Engineer: An asparagine on a helix of our target, a DUF982 domain-containing protein from Alphaproteobacteria, sits where the binder's CDR1 and CDR2 loops meet. The binder is a nanobody, numbered sequentially.

Target: MQKNHFEVPVTVKTGNEGDSKVLSSPREASDYLLNGWQGKRSAKHRAALQACHDAVSSGKPAMTARRAFVAAAREADLLVSDKVPG

Starting binder: DVQLVESGGGLVQAGGSLRLSCAASGFTGGPLYMYWGRQAPGKGREWVSGIIIETGSPAYASSVKGRFTISRDNAKNTLYLQMNNLKPEDTALYYCAKLGLEGGELIDYWGQGTQVTVSS

Predicted structure:
């Protein structure tokens, strides 16, 4: 049972020029926010962490986590795409 | 109550080294993530390095990668930051932080910090 899956994945920068990573779940987003994050750890970064944890731990909507994550990634200029490729 | 106490700061010449320690106590539940941040005069807080507790996986800000090493004592609850090849731009108040859970909510706890001053 996939409780914590993004209906539309999010693509983010990985630190190396031109490299990107596709995040398909709140758990993957949480790991990125913790150890893959290259920007400021702002209020939006913190809110994204909370929303991702809520989705993983208490079954709250993955869409809420996705929305918070995209907002944080955009602020930090780490967002490559929040849409299906193609 | 959670307490984070940093030590090991001081005045050092450029090119020198310091080792910071953070003694953590008073937890409700285990930490998810522990990290070092710093705040230079006139600037906001900057994340420096962190470690995911479950995996032991470390990460570093690009400005310190290759010079700083984060580690954690196996006896637990002590976080270290080895800082080598220090530069004047590393001058800042360095604080230890923990991300933990309180009733389902992620909570950041911070220590008071330890001053690192790098003279040119």
């Amino acid at each position: 049972m996939q409780k914590n899956h993004f209906e539309v994945p999010v693509t983010v920068k990985t630190g190396n020029e031109g490299d990107s990573k596709v995040l398909s779940s709140p758990r993957e987003a949480s790991d990125y926010l913790l150890n893959g994050w290259q920007g400021k750890r702002s209020a939006k970064h913190r809110a994204a962490l909370q929303a991702c944890h809520d989705a993983v731990s208490s079954g709250k909507p993955a869409m809420t986590a996705r929305r918070a994550f995209v907002a944080a990634a955009r602020e930090a200029d780490l967002l490559v795409s929040d849409k299906v490729p193609g | 109550d959670v307490q984070l106490v940093e030590s090991g700061g001081g005045l050092v010449q450029a090119g020198g080294s310091l080792r910071l320690s953070c003694a953590a106590s008073g937890f409700t539940g285990g930490p998810l993530y522990m990290y070092w941040g710093r705040q230079a005069p006139g600037k906001g807080r900057e994340w420096v390095s962190g470690i995911i507790i479950e995996t032991g996986s470390p990460a570093y800000a690009s400005s310190v990668k290759g010079r700083f090493t984060i580690s954690r004592d196996n006896a637990k609850n002590t976080l270290y930051l080895q800082m080598n090849n220090l530069k004047p731009e590393d001058t800042a108040l360095y604080y230890c932080a923990k991300l933990g859970l309180e009733g389902g909510e992620l909570i950041d706890y911070w220590g008071q910090g330890t001053q690192v001053t790098v003279s040119s």

Analyst: Every structure and outcome here is computed, not measured.

Engineer: The first trial is G50A+S57R. Binder Gly50 grazes that asparagine, target Asn35, and binder Ser57 hydrogen-bonds to it. Does this variant bind less well than the start?

Analyst: Yes, far less well in the prediction. No reliable pose emerges. Crowding near Asn35 is plausible, but neither substitution can be singled out.

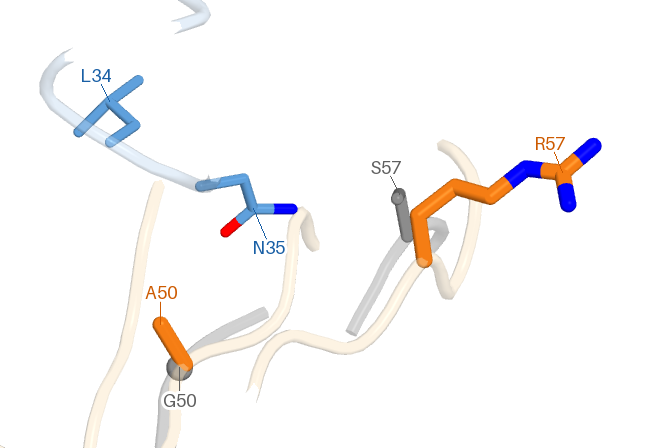
G50A+S57R overlaid on the earlier pose, with old side chains gray, new ones orange, and target Leu34 and Asn35 blue. The close-ups each come from a single predicted structure, whose polar contacts are dashed; some don't hold up in repeat predictions, and the text doesn't count them.

Engineer: S57Y+D108A replaces that serine and binder Asp108, which salt-bridges target Arg46. What's it likely to do to binding?

Analyst: Likely diminish it greatly. The binder's placement becomes uncertain. Alanine cannot form the salt bridge, though the tyrosine may also contribute.

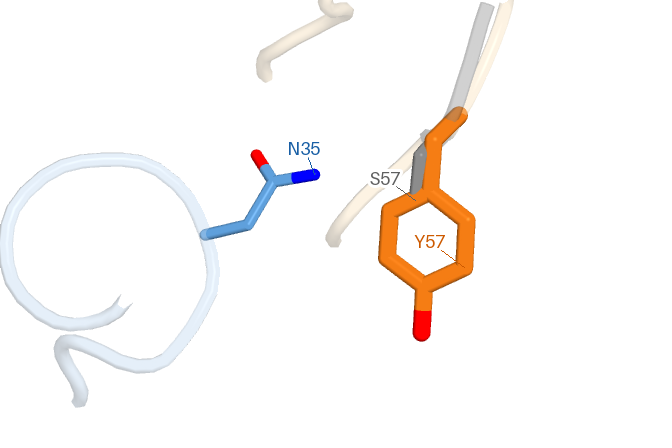
S57Y overlaid on the earlier pose, beside target Asn35.

Engineer: Binder Met34 has no steady target contact. Could M34D give a tighter hold?

Analyst: Yes, a tighter predicted hold, making this the running best. The aspartate has no steady contact either, so contacts don't explain the gain.

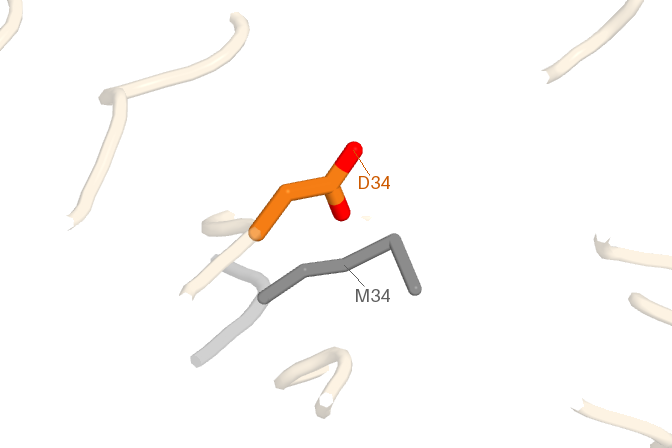
M34D, with no target residue close enough to draw.

Engineer: Binder Leu32 rests against target His53, and binder Ala59 against target Asn35. Does L32T+A59Q reduce the hold?

Analyst: Yes, the modelled hold drops sharply, with no dependable pose. Threonine offers less nonpolar surface and glutamine needs more room; either could be responsible.

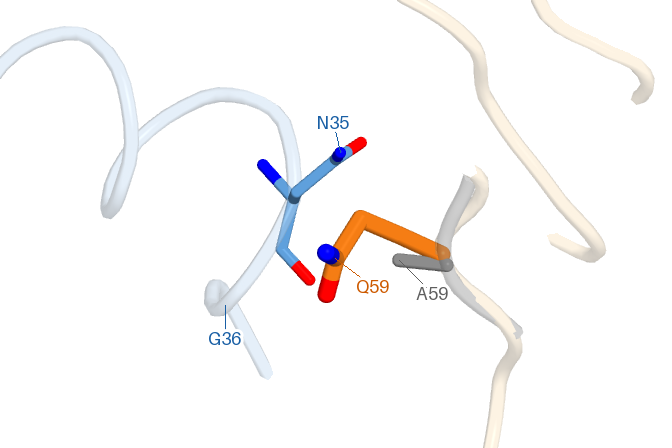
A59Q overlaid on the earlier pose, near target Asn35 and Gly36.

Engineer: Binder Leu101 packs against target His53, while binder Glu105 brushes target Gln50. Does L101V+E105L bind less well than the running best?

Analyst: No, it's predicted to bind better, and both substitutions carry forward. Both positions keep their contacts, though binder Leu32 leaves His53. Valine may fit more neatly, or shedding the glutamate's charge may help.

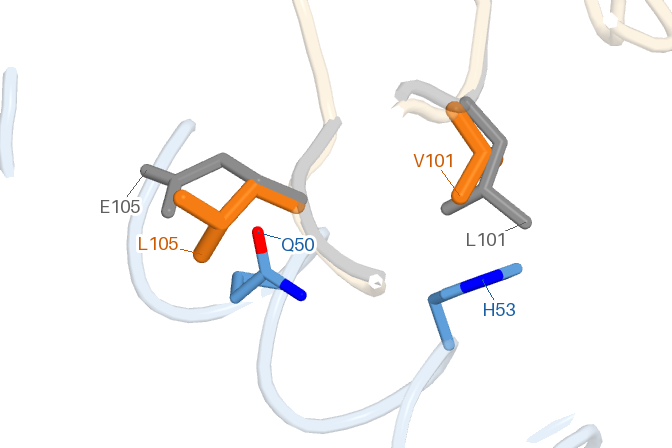
L101V+E105L with target Gln50 and His53.

Engineer: Binder Tyr33 lies against target Leu34, hydrogen-bonding to its backbone and to target Asn35. Binder Asp108 pairs with target Arg46. What's Y33N+D108Q likely to do?

Analyst: Likely weaken binding severely. No convincing pose remains. Asparagine lacks tyrosine's reach and glutamine lacks aspartate's charge, so both interactions may suffer.

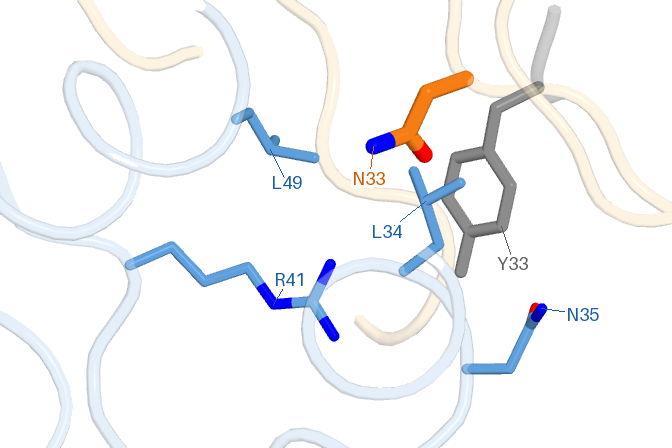
Y33N with target Leu34, Asn35, Arg41 and Leu49.

Engineer: Binder Ile52 sits against target Asp31 and Asn35. Could I52R tighten the hold?

Analyst: No, a looser hold is predicted. Arginine gains a salt bridge to Asp31 and packs against target Leu34 instead of Asn35. Pairing charges means stripping water from them, so the bridge may not repay the loss of isoleucine's compact fit.

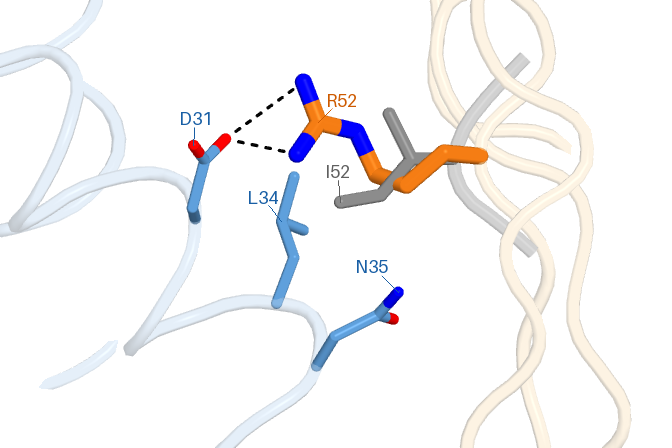
I52R with target Asp31, Leu34 and Asn35.

Engineer: Binder Gly104 and Leu106 make backbone hydrogen bonds with target Gln50, and the leucine nestles among target Leu49, Gln50 and His53. Does G104T+L106W weaken the hold?

Analyst: Yes, the computed hold is far weaker, and the pose is unresolved. Threonine may restrict a turn that glycine allows, or tryptophan may be too bulky.

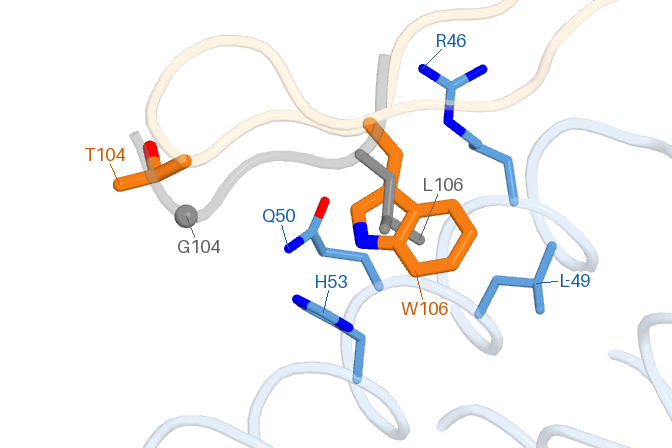
G104T+L106W with target Arg46, Leu49, Gln50 and His53.

Engineer: Binder Gly100 makes no lasting target contact. Does G100V bind less well than the running best?

Analyst: No, it's expected to bind better, and it stays. Valine adds no lasting contact. It might stiffen CDR3, but the contacts offer no explanation.

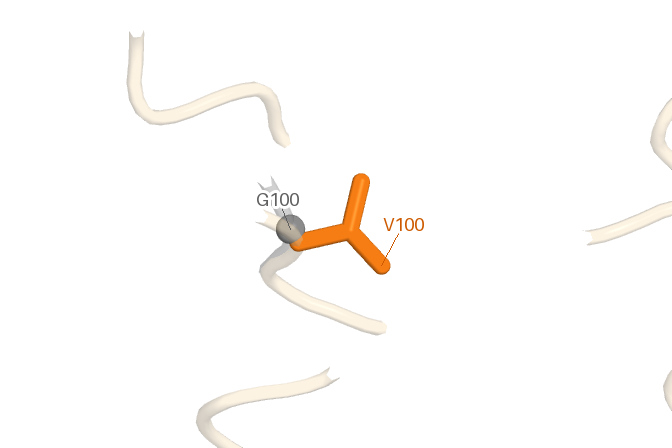
G100V, with no target residue near enough to show.

Engineer: Binder Gly103 also lacks a steady target partner. What's G103R likely to do to binding?

Analyst: Likely little, so the running best stands. Arginine finds no steady partner either and presumably faces solvent.

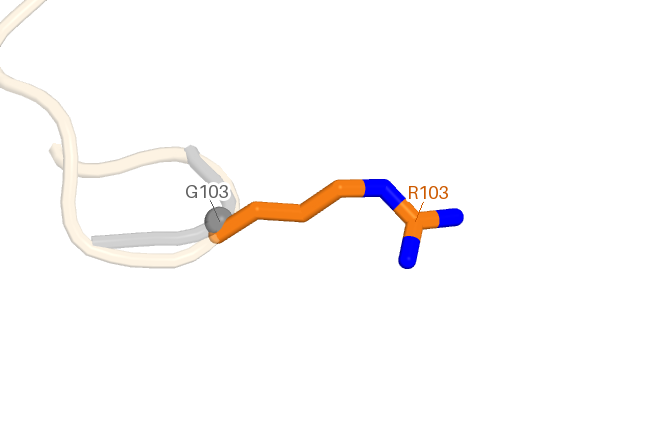
G103R, with no target residue within drawing range.

Engineer: Binder Ser57 makes a backbone hydrogen bond with target Asn35, which binder Pro58 just skims. Could S57K+P58I give a tighter hold?

Analyst: No, the predicted hold stays similar, and neither is kept. Both contacts persist, probably because a backbone bond can survive a side-chain swap. A long, positive residue at binder position 57 is therefore not necessarily harmful.

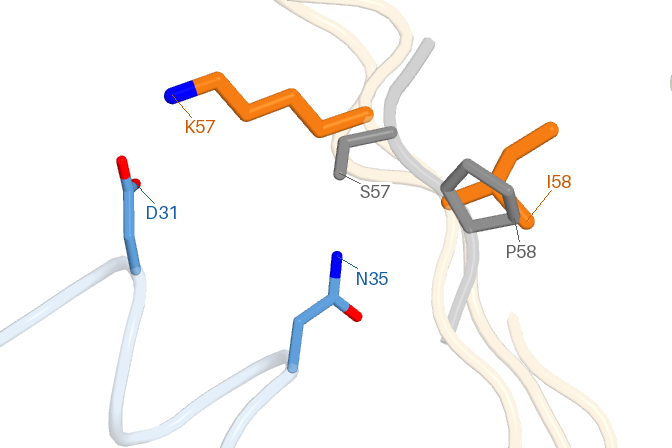
S57K+P58I with target Asp31 and Asn35.

Engineer: Binder Gly50 only grazes target Asn35. Does G50L reduce the hold?

Analyst: Yes, drastically in the prediction, leaving no trustworthy pose. Glycine probably leaves room for the target to approach or for neighboring binder side chains to settle. That could also explain the first trial.

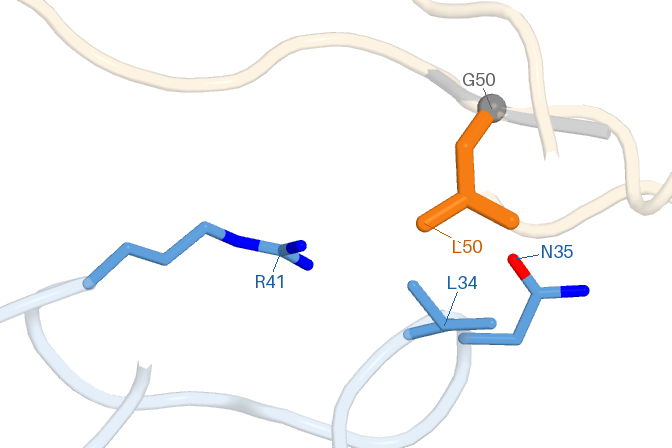
G50L overlaid on the earlier pose, near target Leu34, Asn35 and Arg41.

Engineer: Y33F removes the hydroxyl from binder Tyr33, which hydrogen-bonds to target Asn35 and the target Leu34 backbone. Does it bind less well than the running best?

Analyst: Yes, far less well, as modelled. The ring still rests on Leu34, but those hydrogen bonds vanish, as does binder Ser57's bond to Asn35. The hydroxyl apparently keeps this whole patch aligned.

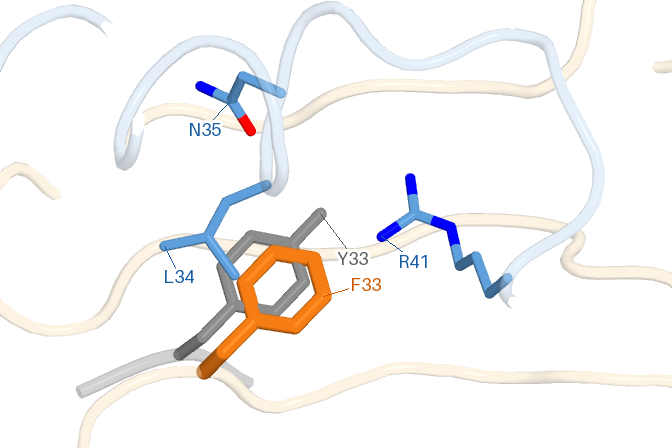
Y33F with target Leu34, Asn35 and Arg41.

Engineer: Binder Gly50 and Pro58 both touch target Asn35 lightly. What's G50Y+P58T likely to do?

Analyst: Likely diminish binding greatly. The binder has no clear placement. A ring filling glycine's space would fit the G50L result, although the threonine's share is unknown.

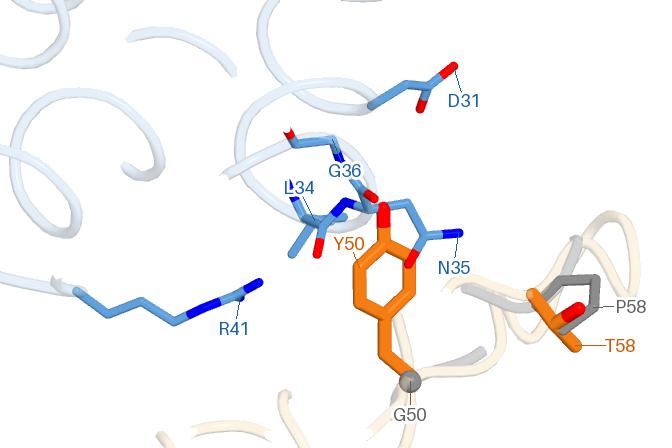
G50Y+P58T overlaid on the earlier pose, near target Leu34, Asn35 and Arg41.

Engineer: Neither binder Pro31 nor binder Ile107 consistently touches the target. Could P31V+I107V tighten the hold?

Analyst: Yes, the computed hold is tighter, and this becomes the running best. Neither valine makes a steady contact, so the gain is unexplained and could come from either.

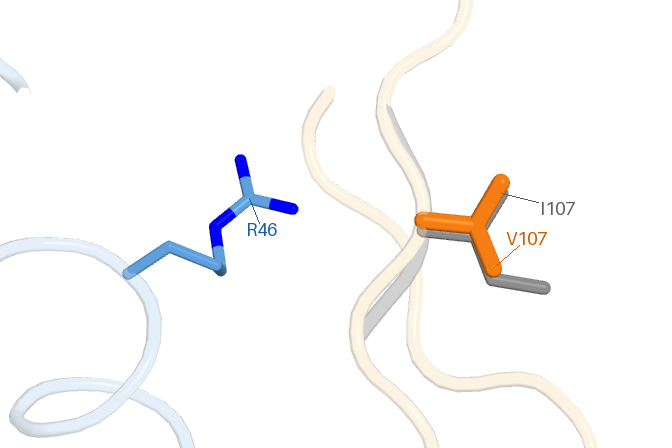
I107V with target Arg46.

Engineer: Y33M+L106Q replaces the binder's tyrosine at target Leu34 and Asn35, and its leucine against target Leu49, Gln50 and His53. Does that loosen the hold?

Analyst: Yes, the expected hold is much looser, with no reliable pose. Methionine lacks the hydroxyl, which alone might account for it, and polar glutamine probably suits the leucine's niche poorly.

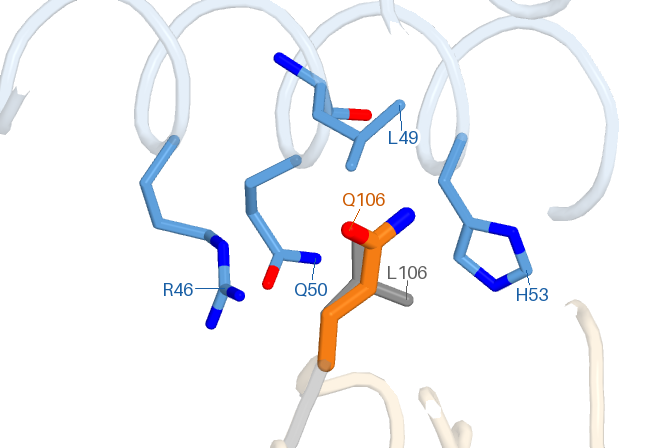
L106Q overlaid on the earlier pose, with target Arg46, Leu49, Gln50 and His53.

Engineer: Binder Gly29 has no regular target contact. Does G29F bind less well than the running best?

Analyst: No, about as well by prediction, and it isn't kept. The ring gains no regular contact, so it probably lies outside the interface.

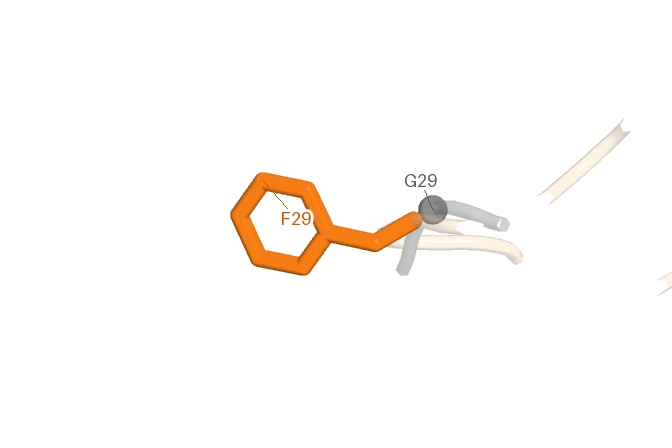
G29F, with no target residue close enough to appear.

Engineer: Binder Leu106 packs among target Leu49, Gln50 and His53, with backbone bonds to target Arg46 and Gln50. Binder Asp108 salt-bridges that arginine. What's L106W+D108E likely to do?

Analyst: Likely cut binding sharply. Tryptophan keeps the packing and the Gln50 bond but loses the Arg46 bond, and glutamate scarcely reaches Arg46. The charge is unchanged, so geometry seems to matter, though either substitution could disturb it.

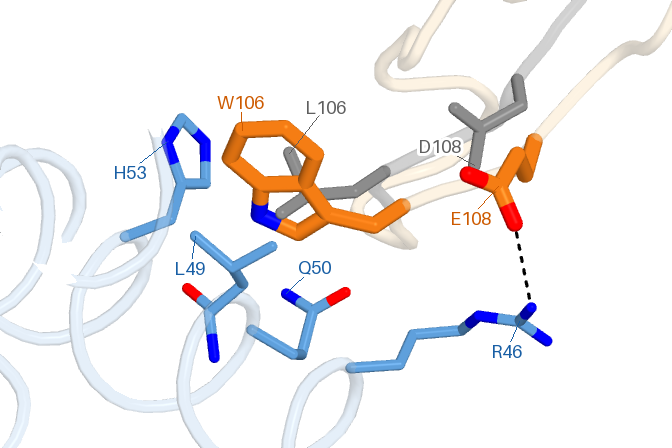
L106W+D108E with target Arg46, Leu49, Gln50 and His53.

Engineer: Binder Ile52 now lies against target Asp31, Leu34 and Asn35, and binder Val101 against target His53. Does I52K+V101H reduce the hold?

Analyst: Yes, the predicted hold falls steeply, and no credible pose appears. Lysine may fit poorly, as arginine seems to, while the new histidine could crowd His53.

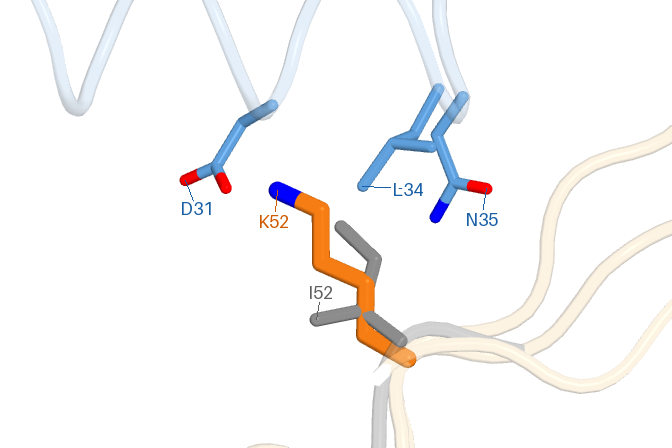
I52K overlaid on the earlier pose, near target Asp31, Leu34 and Asn35.

Engineer: Which design is best overall?

Analyst: The one carrying P31V+M34D+G100V+L101V+E105L+I107V. It's predicted to bind far better than the start, with a confidently modelled interface.

Final binder: DVQLVESGGGLVQAGGSLRLSCAASGFTGGVLYDYWGRQAPGKGREWVSGIIIETGSPAYASSVKGRFTISRDNAKNTLYLQMNNLKPEDTALYYCAKLVVEGGLLVDYWGQGTQVTVSS

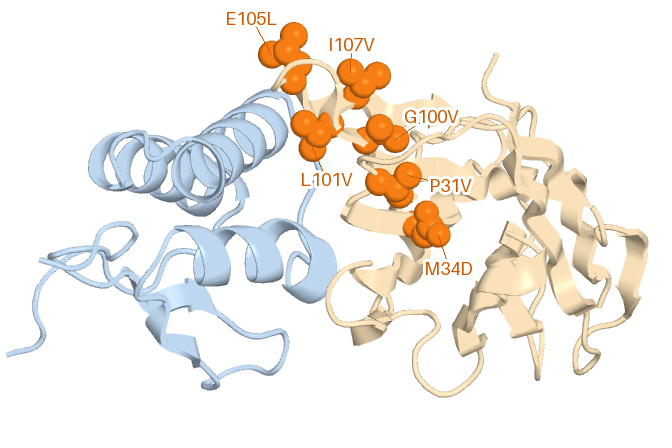
The final complex, with the target pale blue, the binder pale orange, and side chains that differ from the start as orange spheres.

Engineer: What does this target want from a binder?

Analyst: Around target Leu34 and Asn35, the predictions favor binder Tyr33 with its hydroxyl, nonpolar Ile52, and no side chain at position 50. Binder position 57 supplies a backbone bond and tolerates some change, with small Ala59 packing nearby.

Along the target helix bearing Arg46, Leu49, Gln50 and His53, they favor the binder's aliphatic Val101 and Leu106, backbone bonds from Gly104 and Leu106, and the Asp108 salt bridge, although those positions change only in paired substitutions. In the final model, binder Trp47, Glu54 and Ser62 also meet target Arg41, Arg27 and Gln38, respectively.

The predictions disfavor filling the space at binder position 50, removing the hydroxyl at 33, putting a positive charge at 52, or disturbing the bonds to target Arg46. They favor preserving that core and varying the binder residues around it, where most of the gains arise.